The target is an RNA-binding protein from Bacteroidales.

Target sequence: MRRKNTEQIGDIIMQFLRSEGLETPLNQYRLIEAWKDVLGQDIGKYTGEMFIKNQTLHVQIKSSVLKQDLMMSRSNIIKRLNEYVKANVITEIIFH

Starting antibody Fv, with each chain numbered sequentially: VH: DVQLQQSGAELVRPGASVKLSCKASGYNFAKHYLHWVKQTPVHGLEWIGAIYPNVDLNAYSQKFKGKATKTADKSSSTAYMELRSLTSEDSAVYYCTIETENTHSLEYWGQGTLVTVSS VL: DIVMTQSPKSMSMSVGERVTLSCKASENVKKWLSWYQQKPEQSPKLLIYGISNRLTGVPDRFTGSGSATDFTLTLSSVQAEDLADYYCGQDSDVPFTFGAGTKLELK

The predicted pose of the binder on its target:
Amino acid sequence: MRRKNTEQIGDIIMQFLRSEGLETPLNQYRLIEAWKDVLGQDIGKYTGEMFIKNQTLHVQIKSSVLKQDLMMSRSNIIKRLNEYVKANVITEIIFH
Amino acid sequence: DVQLQQSGAELVRPGASVKLSCKASGYNFAKHYLHWVKQTPVHGLEWIGAIYPNVDLNAYSQKFKGKATKTADKSSSTAYMELRSLTSEDSAVYYCTIETENTHSLEYWGQGTLVTVSS
Amino acid sequence: DIVMTQSPKSMSMSVGERVTLSCKASENVKKWLSWYQQKPEQSPKLLIYGISNRLTGVPDRFTGSGSATDFTLTLSSVQAEDLADYYCGQDSDVPFTFGAGTKLELK
């Protein structure tokens, strides 16, 4: 009961920080690290700017061909990213 | 020791399909890009596509969409490529190869599989 | 797609000669340029990655250089075992693309 309430409060605080755009540098480091772990280190060649806003991961992909293929894998990527961070941080991905 | 062991040579008829395999060992199969490359005397090396099993990412060169279908079996560390509707232009040596984080390049190559389509 | 153009198509050399192979990309490939050697009846073998880094075990007579779109592979003193086809390849963009190759023949 008490642990469940603490986790839910933590989730609410994280959602507020994301909606205000006040993510810490540590969260950005973890996002980049998670992206490379989930997609492999070589994905970095093709990855530009990344950020989270409103539970949506925004990521620039420098290859139009790769972008199409990544779109087909969105649900698996979301699943693996949330597993890596051990929280349901992301519900959607937008590739630019 | 990274090793990529490919299936044996294939002699097939036009219009048929063939499924090639590439058994990997010595690395984390799910977390490396495994690539397929076609080689002919006339066109040299042509990239077909890559598969990344961790998220079932499947990238194809536009030229090979509809011709090639790549799959991976994580439990056996084996990648597969099926070529459909074979023609004489599909006669080639097909390689599997992996990118590594040490080189960010196609560092380890299988021995190749010769596919001959009898015209 | 990024087009990789190699020259010459082939060359015949004597042992001990200096050889320079050219690779030109249709777009800036940054550092994502590799060189591969393929001996007869064998798979391609990575020689040089990131323009100029020799893979472990590659003799120091092989030198990669260049930047952006213009790249060279230099053999300072060709040996008999260097008889092979040489390919450049880029992985700056998908699809990965290769040059048509340069055949190095002795004599």

All structures and effects of substitutions described here are computed predictions, not measurements.

## Mutant 1: L:Asp91Thr

The prefixes H: and L: mark heavy- and light-chain residues; target residues have none. L:Asp91, in CDR-L3, has no assignable contacts because the starting design lacks a reliable pose. With threonine, the modelled interface improves, and this becomes the working design. The backbone of L:Thr91 hydrogen-bonds to Lys45. Shedding a negative charge may help the loop settle.

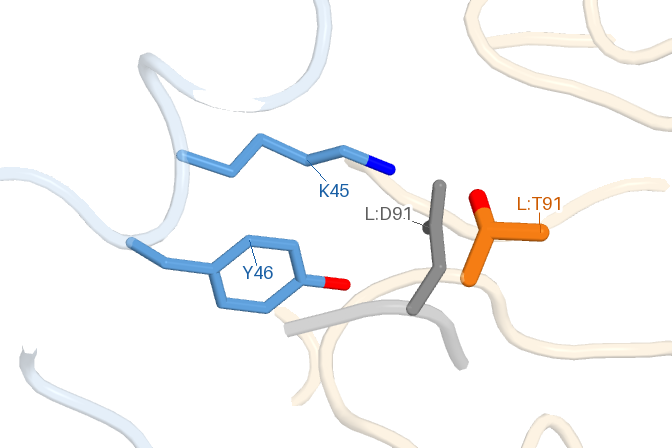
L:Asp91Thr near Lys45 and Tyr46, with the old side chain gray, the new one orange and target residues blue. Here and below, any dashes link polar atoms that lie close in one sampled model; the discussion ignores those that don't recur across predictions.

## Mutant 2: H:Tyr33Trp

H:Tyr33, in CDR-H1, rests against Leu39 and hydrogen-bonds to its backbone. The mutant ranks far lower, and no dependable pose emerges. The larger indole may not fit among its present neighbours.

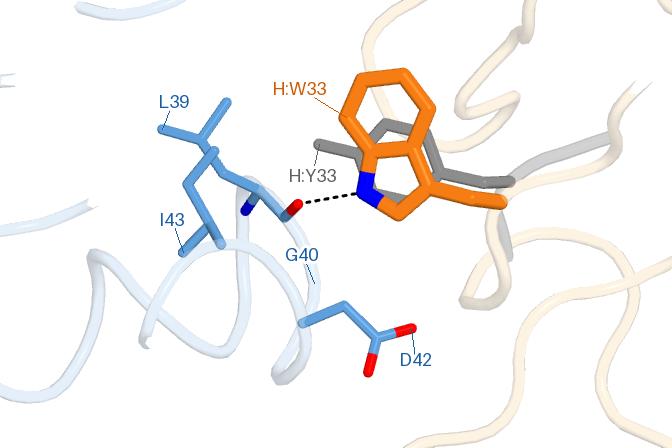
H:Tyr33Trp with Leu39, Gly40, Asp42 and Ile43.

## Mutant 3: H:Tyr33Trp/H:Glu101Asp/L:Val94Ile

Besides H:Tyr33 at Leu39, this changes H:Glu101 in CDR-H3, which touches Gln41, and L:Val94 in CDR-L3, which touches Val65. Predicted affinity falls. H:Trp33 keeps the hydrogen bond without the packing, H:Asp101 still meets Gln41 but nears the like-charged Asp42, and L:Ile94 additionally reaches Leu66. Crowding or repulsion could be responsible.

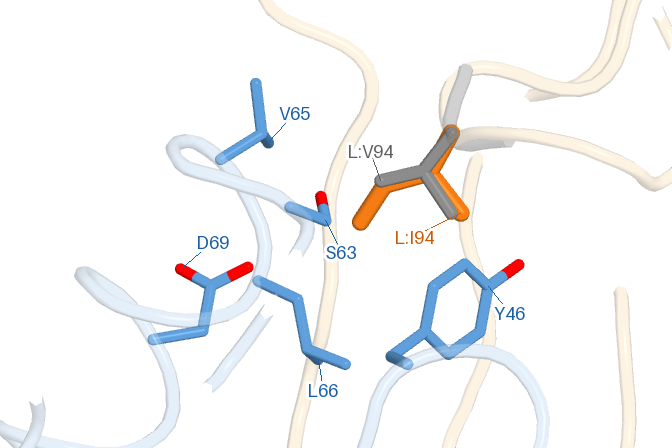
L:Val94Ile with Tyr46, Ser63, Val65, Leu66 and Asp69.

## Mutant 4: H:Asn54Tyr

H:Asn54, in CDR-H2, hydrogen-bonds to the backbone of Val38 and, through its own backbone, to Arg80. The modelled interaction gets much stronger, and the substitution joins the working design. Tyrosine packs against Val38 and Arg80 while keeping the bond to Arg80, and H:Ala59 now touches Asp69. A flat ring probably suits both valine's hydrocarbon and arginine's planar guanidinium group.

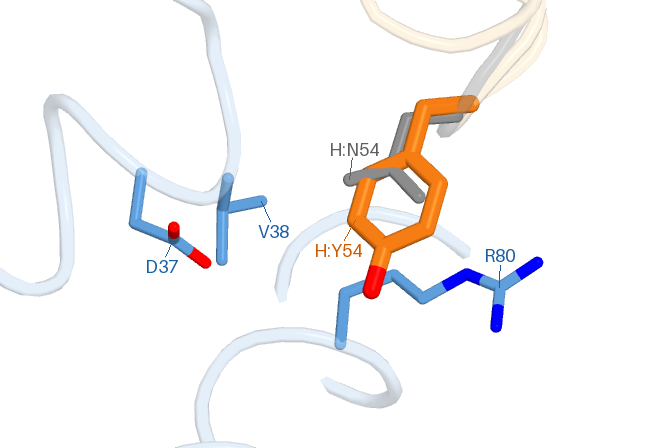
H:Asn54Tyr with Asp37, Val38 and Arg80.

## Mutant 5: H:Tyr33Trp

In the updated working design, H:Tyr33 still hydrogen-bonds to the Leu39 backbone. With tryptophan, the modelled interface deteriorates sharply and the pose becomes uncertain. H:Tyr54 evidently does not relieve the suspected crowding.

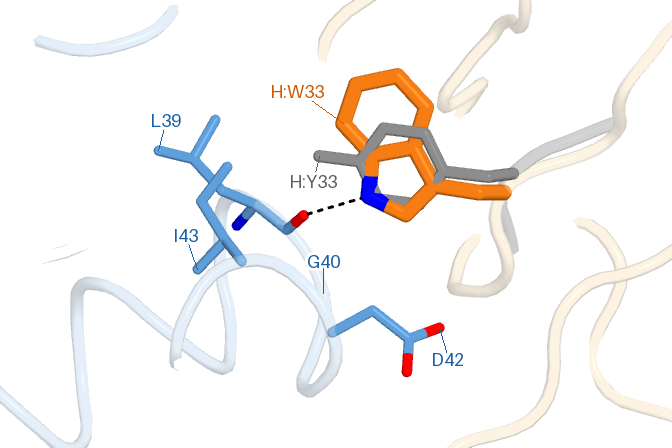
H:Tyr33Trp beside Leu39, Gly40, Asp42 and Ile43.

## Mutant 6: H:Asp56Tyr/L:Thr91Met/L:Ser92Phe

The backbone of H:Asp56 hydrogen-bonds to Ser73, that of L:Thr91 bonds to Lys45 and Tyr46, and L:Ser92 grazes Tyr46. Predicted affinity falls steeply, with no reliable pose. Each replacement is bulkier and might disturb the close approach of these loops, but none can be singled out.

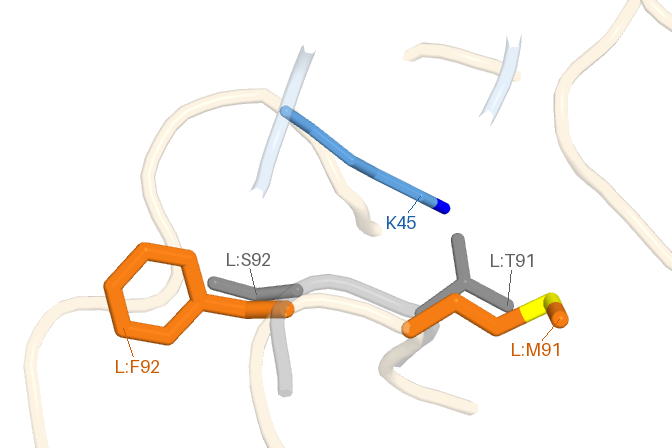
L:Thr91Met and L:Ser92Phe near Lys45, overlaid on the earlier pose.

## Mutant 7: H:Tyr52Arg

H:Tyr52, in CDR-H2, lies against Val38, Leu39 and Gly40, hydrogen-bonding to the backbones of Val38 and Gly40. The arginine mutant ranks far lower and cannot be placed with confidence. A long, charged side chain is probably costly to bury against this uncharged patch.

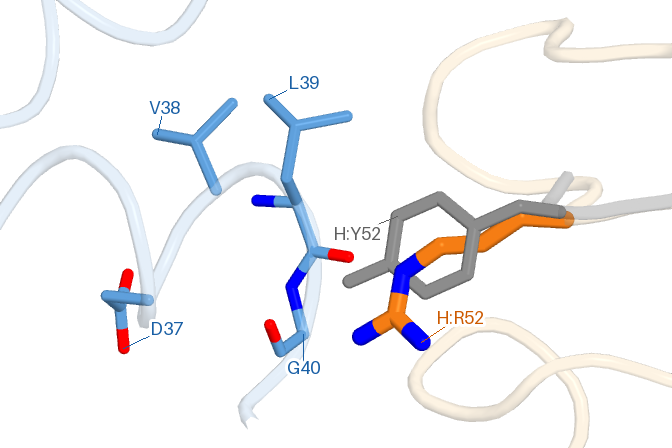
H:Tyr52Arg overlaid on the earlier pose, with Asp37, Val38, Leu39 and Gly40.

## Mutant 8: H:Tyr54Arg

H:Tyr54 packs against Val38 and Arg80, and its backbone bonds to the latter. The modelled interaction gets much weaker, leaving no trustworthy pose. Arginine likely forfeits the ring's packing while bringing a repelling charge to Arg80.

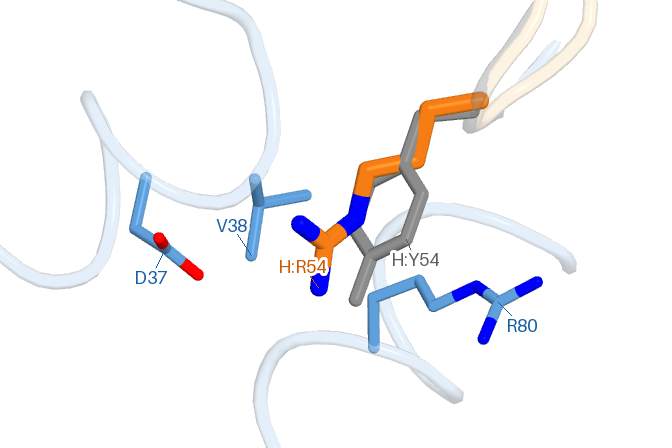
H:Tyr54Arg with Asp37, Val38 and Arg80.

## Mutant 9: H:Leu57Ile/H:Ala59Asn/L:Thr91Lys

In CDR-H2, H:Leu57 touches Asp69 and Leu70, and H:Ala59 touches Asp69; the L:Thr91 backbone bonds to Lys45 and Tyr46. The modelled interface deteriorates greatly and loses its defined pose. Lysine may repel Lys45, or the reshaped heavy-chain side chains may fit poorly against the helix bearing Asp69.

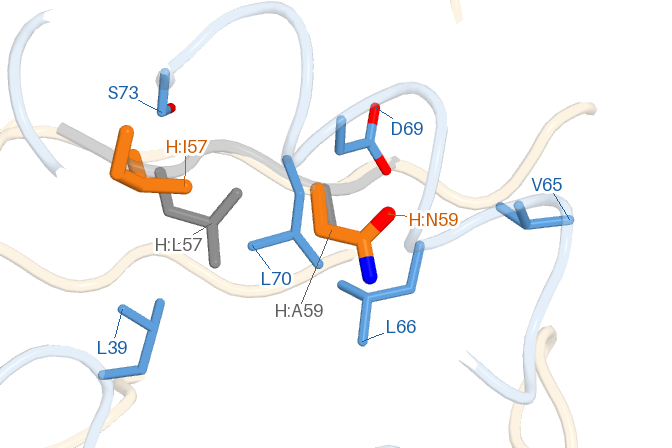
H:Leu57Ile and H:Ala59Asn overlaid on the earlier pose, with Leu66, Asp69, Leu70 and nearby residues.

## Mutant 10: L:Lys30Asp

L:Lys30, in CDR-L1, sits close to the like-charged Lys62. Reversing its charge makes predicted affinity fall. Aspartate forms no lasting target contact, so no salt bridge replaces the repulsion. The contacts do not explain the loss.

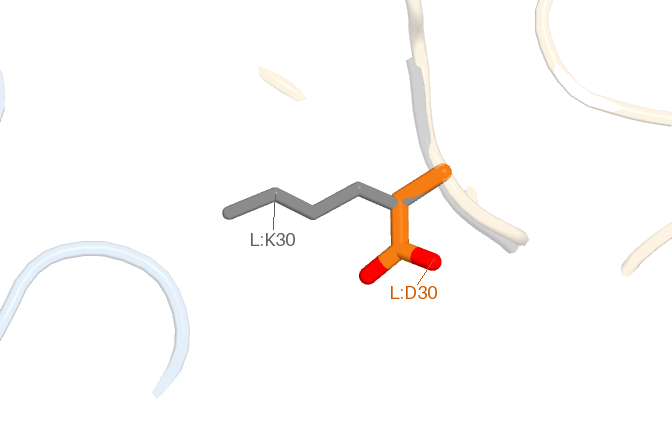
L:Lys30Asp, with no target residue close enough to draw.

## Mutant 11: L:Val94Ile

L:Val94 rests on Val65. With isoleucine as the only change, the mutant ranks higher and becomes the working design. L:Ile94 reaches both Val65 and Leu66, although H:Ala59 loses touch with Asp69. The extra carbon probably covers this hydrophobic patch better, suggesting that the heavy-chain substitutions held mutant 3 back.

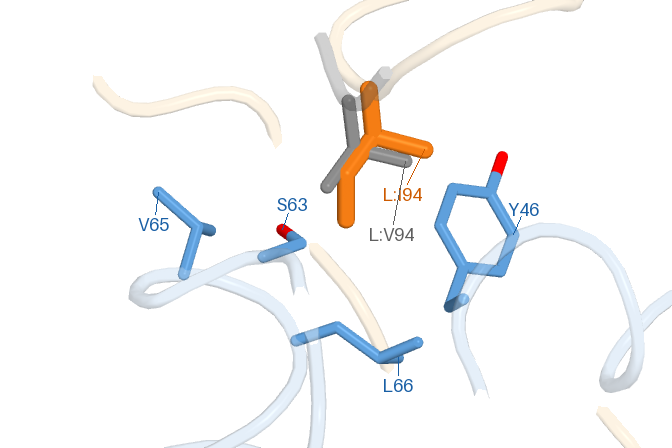
L:Val94Ile with Tyr46, Ser63, Val65 and Leu66.

## Mutant 12: H:Tyr33Trp

With L:Ile94 in place, H:Tyr33 packs against Leu39 and bonds to its backbone. Tryptophan makes the modelled interaction much weaker. The hydrogen bond survives, but the packing goes, H:Val55 leaves Asn76 and Ile77, and H:Asp56 loses its bond to Ser73. These losses suggest that the indole displaces the adjacent CDR-H2.

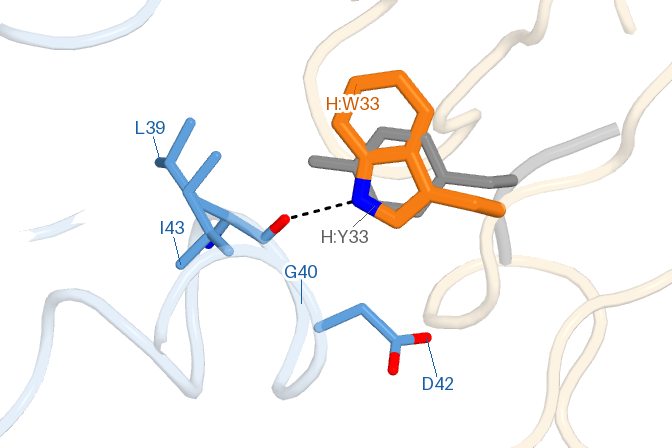
H:Tyr33Trp alongside Leu39, Gly40, Asp42 and Ile43.

## Mutant 13: H:Tyr54Leu

H:Tyr54 lies against Val38 and Arg80, with a backbone hydrogen bond to Arg80. Predicted affinity falls sharply. Leucine touches the same residues but loses that bond. Since asparagine made the bond and also ranked far below tyrosine, the aromatic ring is probably what matters.

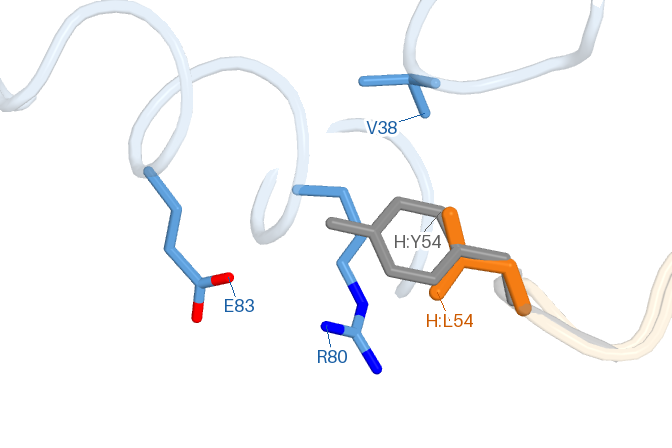
H:Tyr54Leu with Val38, Arg80 and Glu83.

## Mutant 14: H:Tyr33Trp/H:Tyr52Ala/L:Trp32Tyr

H:Tyr33 contacts Leu39, H:Tyr52 covers Val38 through Gly40, and L:Trp32 in CDR-L1 leans on Lys45. The modelled interface improves, and all three substitutions enter the working design.

H:Trp33 keeps the bond to the Leu39 backbone, bonds through its own backbone to Asp42, and packs against Asp42, Ile43, Tyr46 and Leu66. H:Ala52 only brushes Leu39, while L:Tyr32 stays on Lys45. CDR-H1 engages more fully: H:Lys31 and H:His32 meet Gln41, and H:His35 hydrogen-bonds to Asp42. In exchange, CDR-H2 loses its backbone bonds to Arg80 and Ser73 and its packing on Asn76.

Shrinking H:Tyr52 plausibly makes room for the indole, which would explain why tryptophan alone ranked so low. A contribution from L:Tyr32 cannot be excluded.

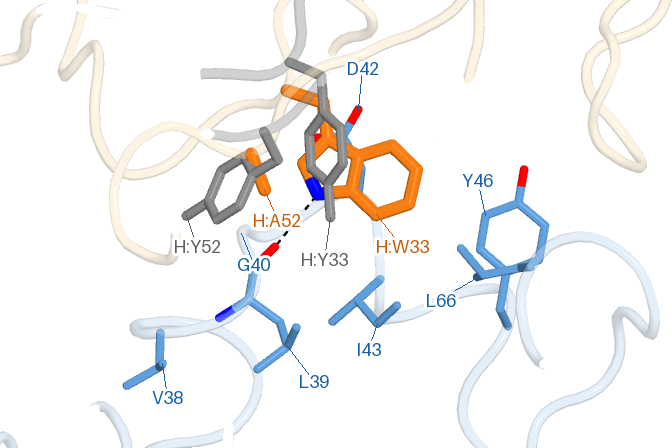
H:Tyr33Trp and H:Tyr52Ala with Leu39, Asp42, Ile43, Tyr46, Leu66 and nearby residues.

## Mutant 15: H:His32Arg

H:His32 packs against Gln41. The ranking is essentially unchanged, so the working design keeps histidine. Arginine only skims Gln41 and Asp42, while the H:Tyr54 packing on Arg80 and the H:Glu101 salt bridge to Lys36 disappear. The contacts do not show why these losses cost so little.

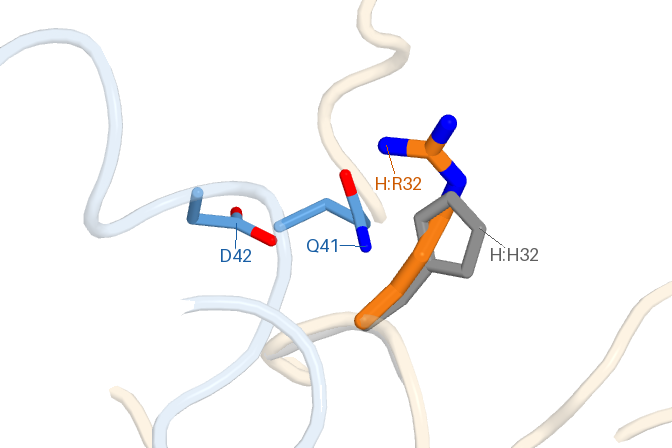
H:His32Arg with Gln41 and Asp42.

## Mutant 16: H:Glu99Thr/H:Thr100Gln/L:Ile94Phe

In CDR-H3, H:Glu99 forms a salt bridge with Lys45 while lying near the like-charged Asp42, and H:Thr100 has no persistent contact. L:Ile94 covers Val65 and Leu66. This mutant ranks lower. H:Thr99 hydrogen-bonds to Asp42, but the salt bridge and the bond from H:His35 to Asp42 vanish. H:Gln100 stays unengaged, and L:Phe94 touches the same residues as isoleucine. The lost polar contacts may outweigh the relieved repulsion, though phenylalanine could also fit less well.

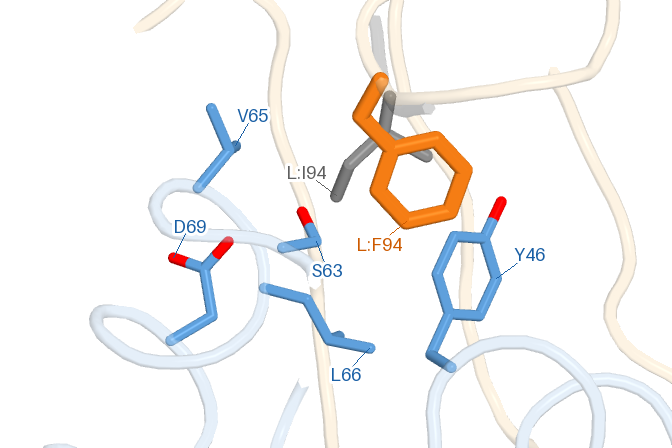
L:Ile94Phe with Tyr46, Ser63, Val65, Leu66 and Asp69.

## Mutant 17: H:Trp33Gln/H:Leu57Asn/H:Ala59Tyr

H:Trp33 bonds to Leu39 and Asp42 and packs among Asp42, Ile43, Tyr46 and Leu66. H:Leu57 rests on Leu70, and H:Ala59 grazes Asp69. The modelled interaction gets far weaker, and no credible pose remains. The polar amides probably give up hydrophobic packing, and tyrosine may crowd Asp69, but these effects cannot be separated.

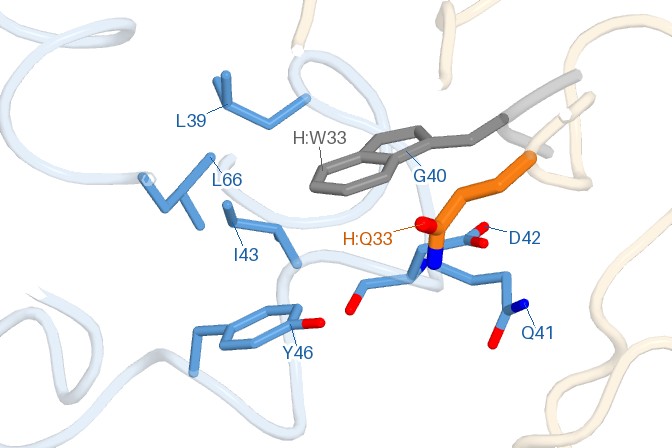
H:Trp33Gln overlaid on the earlier pose, with Leu39, Asp42, Ile43, Tyr46, Leu66 and nearby residues.

## What the predictions favor

The best design is mutant 14, which carries H:Tyr33Trp/H:Tyr52Ala/H:Asn54Tyr/L:Trp32Tyr/L:Asp91Thr/L:Val94Ile. It ranks far above the start, and its interface is confidently predicted.

Final sequence: VH: DVQLQQSGAELVRPGASVKLSCKASGYNFAKHWLHWVKQTPVHGLEWIGAIAPYVDLNAYSQKFKGKATKTADKSSSTAYMELRSLTSEDSAVYYCTIETENTHSLEYWGQGTLVTVSS VL: DIVMTQSPKSMSMSVGERVTLSCKASENVKKYLSWYQQKPEQSPKLLIYGISNRLTGVPDRFTGSGSATDFTLTLSSVQAEDLADYYCGQTSDIPFTFGAGTKLELK

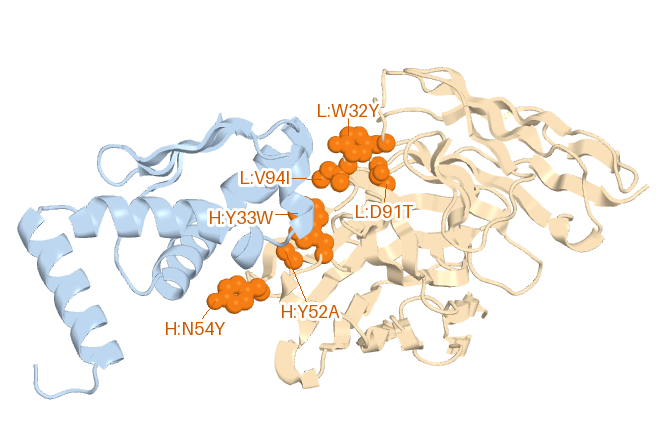
The final complex, with the target pale blue, the binder pale orange and side chains that differ from the start as orange spheres.

On this largely helical surface, the predictions favor tryptophan at H:33 against Ile43, Tyr46 and Leu66, apparently provided that H:52 is small. They favor an aromatic ring at H:54, where tyrosine meets Val38, Arg80 and Tyr84, and isoleucine at L:94 over Val65 and Leu66. H:Val55 and H:Leu57 add aliphatic packing against Ile77 and Leu70, respectively. At L:91, small, neutral threonine is preferred to aspartate.

Polar contacts surround this packing, although their individual worth is untested. H:Lys31 pairs with Asp37, H:Glu99 with Lys45 and H:Glu101 with Lys36, while H:His35 hydrogen-bonds to Asp42 and L:Asp93 to Ser63.

The predictions argue against arginine at H:52 or H:54, leucine at H:54, aspartate at L:30, and tryptophan at H:33 while H:Tyr52 remains. Long side chains at L:91 and polar replacements for H:Trp33 or H:Leu57 are also suspect, though these appear only in combined mutants.